A binder for this endonuclease from Reichenbachiella sp. 5M10 faces a mixed surface, where a helix and a neighbouring strand present greasy side chains among charged groups and exposed backbone. Covering the greasy parts is favorable, but any polar group stripped of water needs a new partner.

Target sequence: MTLGYRILARNYRYKRAEIDMIVSTEDLLLFVEVKYRKSERYGHPEAFVSPNQQSLILSAAAHYLEETRWPKAIRFDVFSVNAENKITHFEDAFH

Starting nanobody (VHH): DVQLQASGGGSVQAGGSLRLSCVASQNISNFYIMGWYRQVPGSQRERVALIMASSINYAGSVEGRFTISRDNAKNSIYLQMNNLKPEDSAVYYCRAWGRSSYWGQGTQVTVSS

Backbone model:
Amino acid sequence: MTLGYRILARNYRYKRAEIDMIVSTEDLLLFVEVKYRKSERYGHPEAFVSPNQQSLILSAAAHYLEETRWPKAIRFDVFSVNAENKITHFEDAFH
Amino acid sequence: DVQLQASGGGSVQAGGSLRLSCVASQNISNFYIMGWYRQVPGSQRERVALIMASSINYAGSVEGRFTISRDNAKNSIYLQMNNLKPEDSAVYYCRAWGRSSYWGQGTQVTVSS
């Protein structure tokens, strides 16, 4: 399922952290968390990823950036997937 | 177009303290990740501490001794280094990721035993 991105890694692991997908365009590297939700209640993007999970994701992303020496823009996104496989893409989901 | 200027390095005896500063030429709320790396001659730069809005990550070797902090009003991050050890001697670099990747100039930290 390429949404106009190249998939660089799936289930990227570093110590206790995992990033669900790492994808890129030519100029942007995306660290993506995928959340499966019943669509009863939609919260803010920050509510999908706890502060502890954000810290773990940050650590894994930093490791990936160090390994690849990525020189361009980065962003952290969330894809929300409901029971009918409908994807809602939250760009710039947490800082 | 972004400039990061690191300062505050120097010489100190083991057990001492130093505080590093990194001033950005733009609003630091525009960055996803900022932090500090260090390098000894002959080695690659290694992560020391990273900060984003609500999250902080430390290298294990500095946890409990170093504190990273951020002051958006001064467009700055800081590294308070306490209980310094000779193995902390290195050139320290400020780094930021946002719409690009940026490095600051290094500042030398030397810890004598």

All structures and outcomes here are computed predictions about the interface, not measurements. Residues are numbered sequentially along each chain, not by an antibody scheme.

## Round 1: S54N

The predicted effect of S54N on binding, judged against the starting design, is neutral. Binder Ser54, in CDR2, has no stable partner, and the longer asparagine only grazes target Gln54, apparently too lightly to matter. The starting design stays.

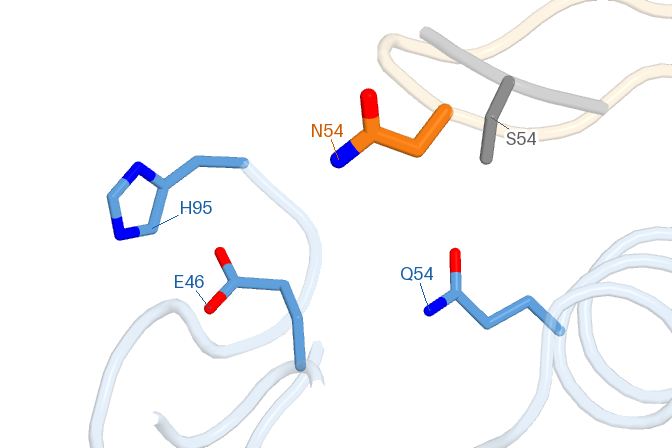
S54N near target Glu46, Gln54 and His95, with the old side chain gray, the new one orange and target residues blue. Here and below, any dashes link polar atoms that lie close in one sampled model; the text follows the consensus of the predictions, so the two can differ.

## Round 2: L50I

After L50I, the binder is expected to match the starting design in affinity. Both isomers rest against target Leu58 from CDR2, so the hydrophobic contact survives the change in branching. New contacts elsewhere, with target Phe76 and Pro71, bring no net benefit, and leucine stays.

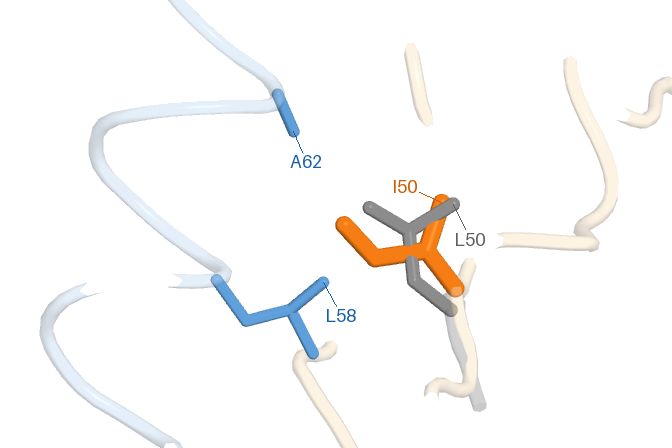
L50I beside target Leu58 and Ala62.

## Round 3: S54R

When S54R is introduced, the modelled complex is about as tight as before. Arginine reaches from this previously idle CDR2 position to form a salt bridge with target Glu46. The attraction may only repay the cost of desolvating and ordering the charges. The mutation is dropped.

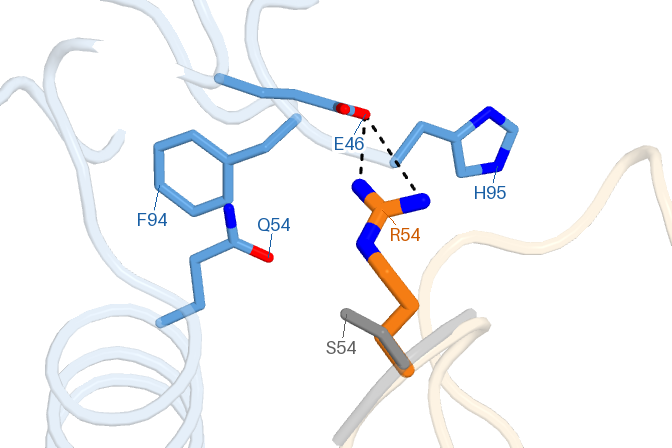
S54R with target Glu46, Gln54, Phe94 and His95.

## Round 4: I33L

For the I33L variant, the computed verdict is an equivalent binder. This CDR1 residue keeps target Leu58 but trades Phe76 for Ile74. CDR2 gains hydrogen bonds, while binder Tyr32 loses its hold on target Arg75, Phe76 and Asp92. Gains and losses plausibly cancel, and isoleucine stays.

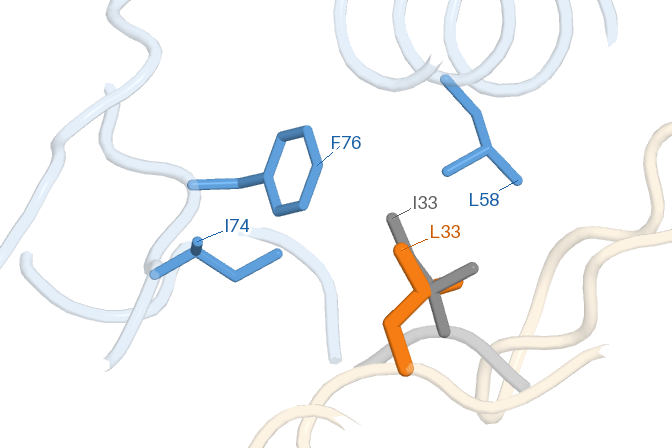
I33L among target Leu58, Ile74 and Phe76.

## Round 5: S55D

S55D is worth a look, because it improves predicted binding. In CDR2, binder Ser55 sits against target Ser55, whereas aspartate only brushes that residue and Ser59. The benefit may therefore be indirect: binder Tyr32 now meets target Leu58, and binder Trp97 and Ser101 hydrogen-bond to the backbone of target Trp70 and Lys72, respectively. S55D is carried forward.

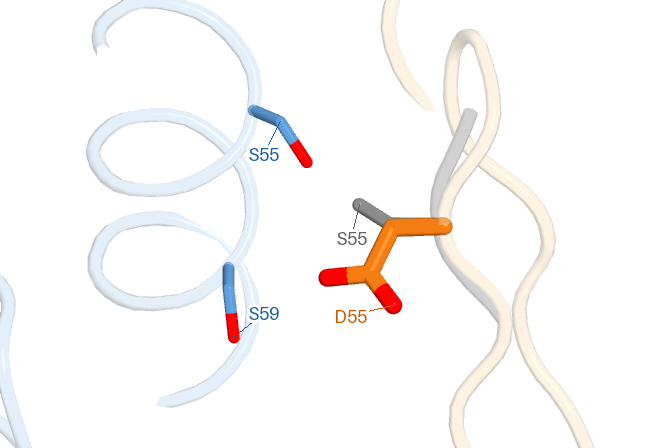
S55D near target Ser55 and Ser59, with the old binder superimposed on the new pose.

## Round 6: A53G

Judged against the best design so far, the predicted effect of A53G is an improvement. Either residue at this CDR2 position only skims target Leu58, and binder Arg45 loses a hydrogen bond to target Arg69, so the contacts do not explain the gain. Glycine may let the loop bend more comfortably. It is kept.

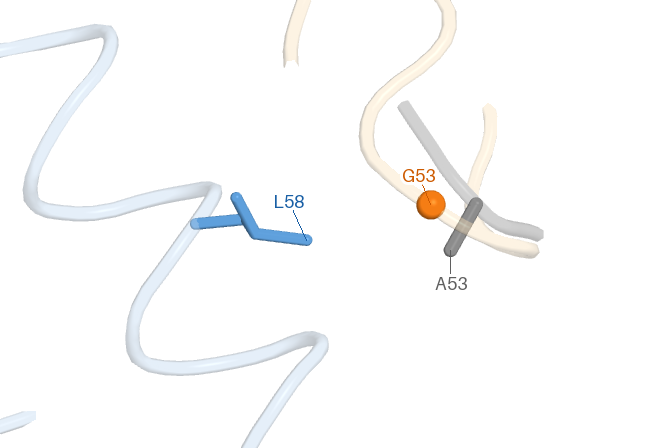
A53G beside target Leu58.

## Round 7: M52S

After M52S, the binder shows a large loss in predicted affinity. Binder Met52, in CDR2, lies across Leu58, Ser59 and Ala62 of the target helix; with serine, the nanobody cannot be placed reliably. A small hydroxyl side chain is probably a poor cover for this largely nonpolar patch. Methionine stays.

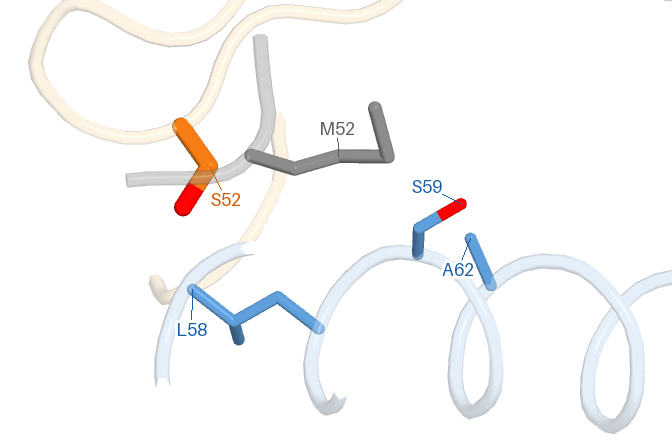
M52S overlaid on the earlier design's pose, with target Leu58, Ser59 and Ala62.

## Round 8: S100G

With S100G, the modelled complex is much weaker. Serine and glycine at this CDR3 position both scarcely reach target Ala73. Nearby, however, binder Arg95, Trp97 and Ser101 lose hydrogen bonds to the target backbone at Trp70 and Lys72, while new bonds form outside CDR3. Glycine may unsettle the loop in this sequence context, and the variant is set aside.

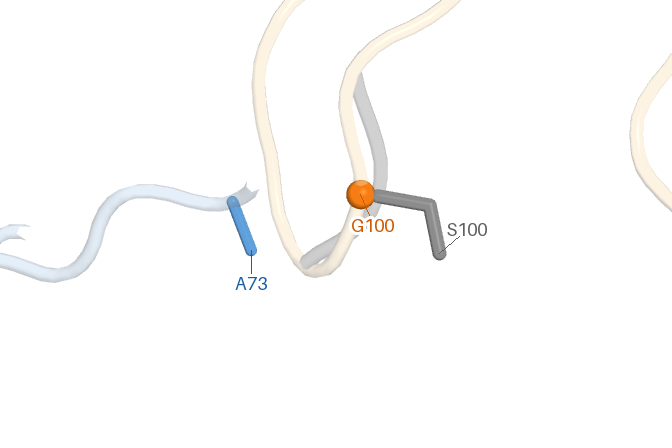
S100G next to target Ala73.

## Round 9: Y32I/R99N

For Y32I/R99N, the computed verdict is a severely impaired binder. Binder Tyr32, in CDR1, spans target Ile74, Arg75, Phe76, Phe94 and His95 and hydrogen-bonds to Asp92, which also forms a salt bridge with binder Arg99 in CDR3. Removing both the ring and the charge leaves no trustworthy binding arrangement. The blame cannot be divided, and neither mutation is kept.

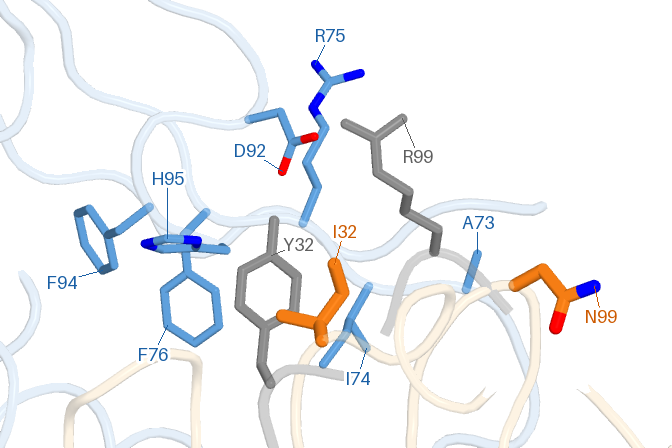
Y32I/R99N with target residues including Ile74, Phe76, Asp92 and His95.

## Round 10: M52L

M52L deserves attention, because it strengthens predicted binding. Leucine keeps methionine's contact with target Leu58 and Ser59, gives up Ala62, and adds a backbone hydrogen bond with target Ser55. Binder Arg47 stops leaning on target Glu66. Leucine, still hydrophobic but less flexible, may fit the helix at a lower cost in ordering. It joins S55D and A53G.

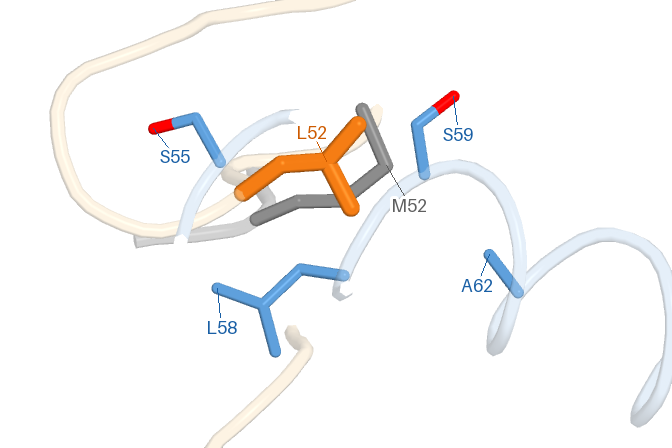
M52L against target Ser55, Leu58, Ser59 and Ala62.

## Round 11: G53R/G98T

The predicted effect of G53R/G98T on binding is a large reduction from the best design so far. Unlike glycine, binder Arg53 hydrogen-bonds to target Gln54 and presses on Leu58. In CDR3, though, Thr98 loses the backbone-to-backbone hydrogen bond that Gly98 makes with target Ile74. Binder Ile33 and Tyr37 also lose packing. Added bulk at either position could be responsible, and both glycines stay.

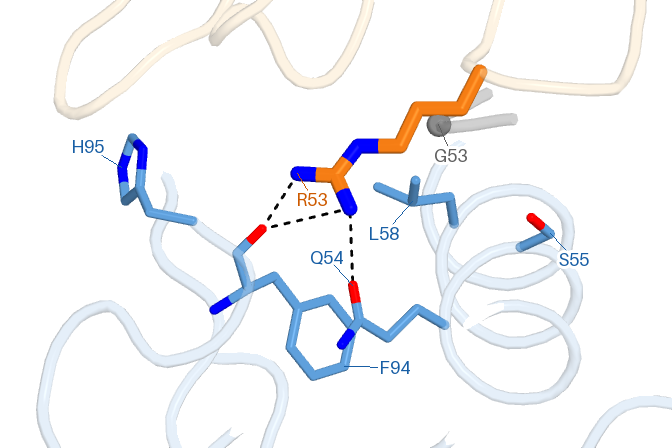
G53R with target residues including Gln54, Ser55 and Leu58.

## Round 12: S100G

After S100G, now in the design carrying M52L, expected affinity falls sharply. Binder Ser100 has no lasting contact, and glycine only grazes target Lys72 and Ala73. Binder Ser101 again loses its hydrogen bond to the target Lys72 backbone, which suggests an effect on loop shape, though that bond alone may not explain the drop. Serine stays.

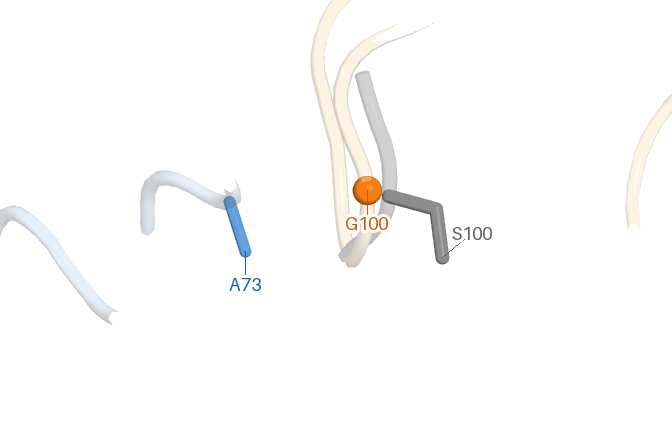
S100G beside target Ala73.

## Round 13: D55A/S101Y

When D55A/S101Y is introduced, the predicted complex is far weaker. Binder Ala55 rests on target Gln54 and Ser55 but lacks aspartate's backbone hydrogen bond to the latter. In CDR3, Tyr101 lies against target Pro71, abandoning serine's packing and hydrogen bond at Lys72. The nanobody shifts, and binder Leu52 also loses its bond to target Ser55. New hydrophobic contacts apparently fail to compensate. Neither mutation is isolated, and both are dropped.

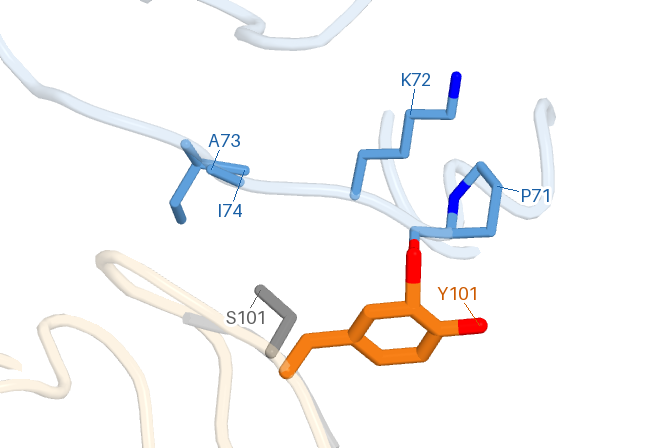
S101Y near target Pro71, Lys72, Ala73 and Ile74.

## Round 14: Y32V

For Y32V, the computed verdict is a greatly impaired binder, with no dependable placement on the target. Valine is short, nonpolar and branched next to the backbone, so it probably can neither reach across the surface around target Phe76 as tyrosine does nor suit the polar neighbourhood of target Asp92. Tyrosine stays.

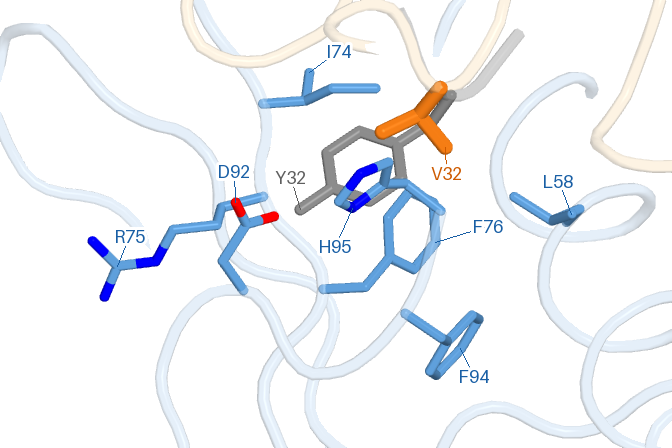
Y32V with target residues including Ile74, Phe76, Asp92 and Phe94.

## Round 15: L52Q

L52Q is worth a look, because it badly impairs predicted binding. Leucine covers target Leu58 and Ser59, whereas the glutamine variant yields no reliable complex. Glutamine is close to methionine in length, so together with M52S this suggests that binder position 52 needs hydrophobic character, and that reach alone is insufficient. Leucine stays.

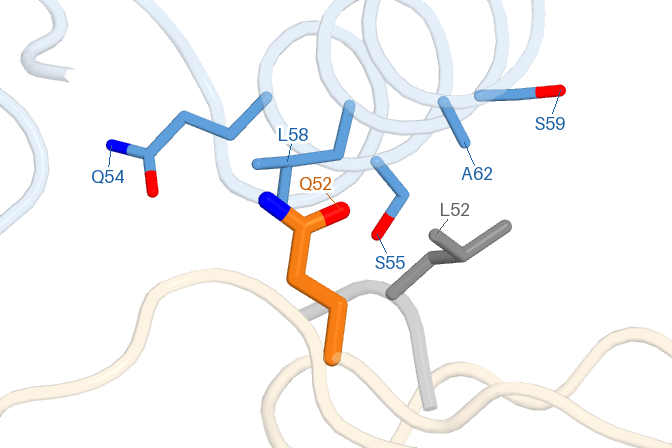
L52Q overlaid on the earlier design's pose, with target residues including Leu58, Ser59 and Ala62.

## Round 16: Y32Q/S100G

Judged against the best design so far, the predicted effect of Y32Q/S100G is an improvement. Of tyrosine's broad footprint, binder Gln32 retains only target Phe76. Binder Gly100 brushes target Lys72 and Ala73, and binder Ser101 again loses its hydrogen bond, so the contacts do not explain the gain.

Round 12 provides the control, since S100G alone fares far worse on the same parent. Y32Q therefore makes the difference when Gly100 is present, although its effect alone is untested. Both mutations are carried forward.

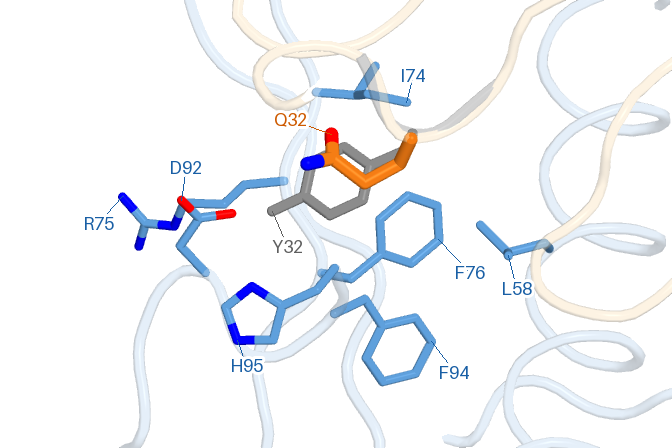
Y32Q with target residues including Leu58, Ile74, Phe76 and Asp92.

## Round 17: N57D/S101A

After N57D/S101A, expected affinity is on a par with the best design so far. Binder position 57, in CDR2, has no consistent target partner with or without the charge. Binder Ala101 rests on target Lys72 just as serine does. Neither mutation is adopted.

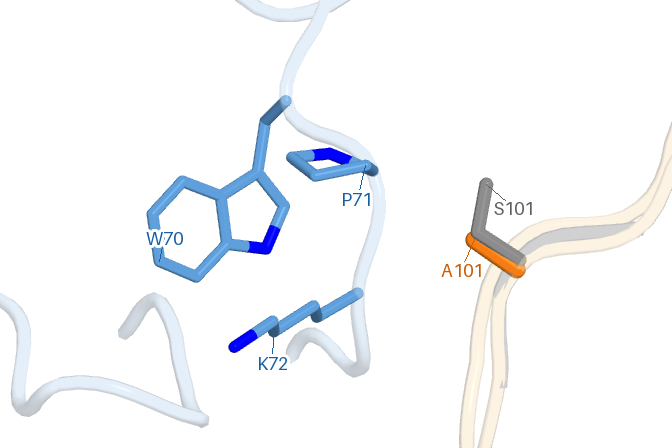
S101A near target Trp70, Pro71 and Lys72.

## Round 18: S101A

When S101A is introduced alone, the modelled complex is essentially no different in strength. Contact with target Lys72 persists. Binder Ser101 no longer hydrogen-bonds there in this design, which probably makes its hydroxyl dispensable. The mutation is not carried forward.

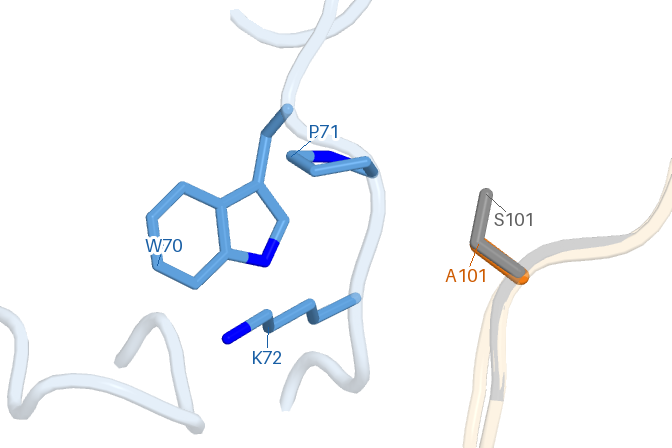
S101A beside target Trp70, Pro71 and Lys72.

## What this target wants

The overall best design comes from round 16 and carries Y32Q/M52L/A53G/S55D/S100G. It is predicted to bind far better than the start, with a confidently modelled interface.

Final sequence: DVQLQASGGGSVQAGGSLRLSCVASQNISNFQIMGWYRQVPGSQRERVALILGSDINYAGSVEGRFTISRDNAKNSIYLQMNNLKPEDSAVYYCRAWGRGSYWGQGTQVTVSS

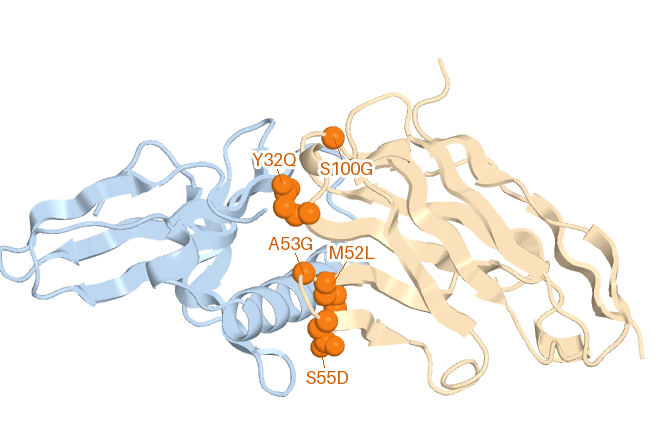
The whole final complex, with the target pale blue, the binder pale orange and side chains that differ from the start as orange spheres.

The predictions favor hydrophobic cover along the target helix. Binder Ile33 meets target Leu58 and Ala62, binder Leu52 meets target Leu58 and Ser59, and binder Trp97 bridges target Leu65 and Ile74. At position 52, leucine does better than methionine, while exchanging leucine and isoleucine at 33 or 50 changes little.

Polar contacts surround this core. Binder Gly98 pairs with the backbone of target Ile74, binder Ser54 and Asp55 hydrogen-bond to target Ser55, and the untested framework residues Tyr37 and Arg47 engage target Glu66. In the binder, the predictions favor glycine at 53, aspartate at 55, and a long, polar-tipped side chain at 32: tyrosine with Ser100 or, better, glutamine with Gly100.

They argue against polar residues at binder position 52, valine at 32, and Gly100 alongside Tyr32. Y32I/R99N, G53R/G98T and D55A/S101Y are disfavored as pairs. Extra polar reach at binder position 54, even a salt bridge, offers no predicted gain.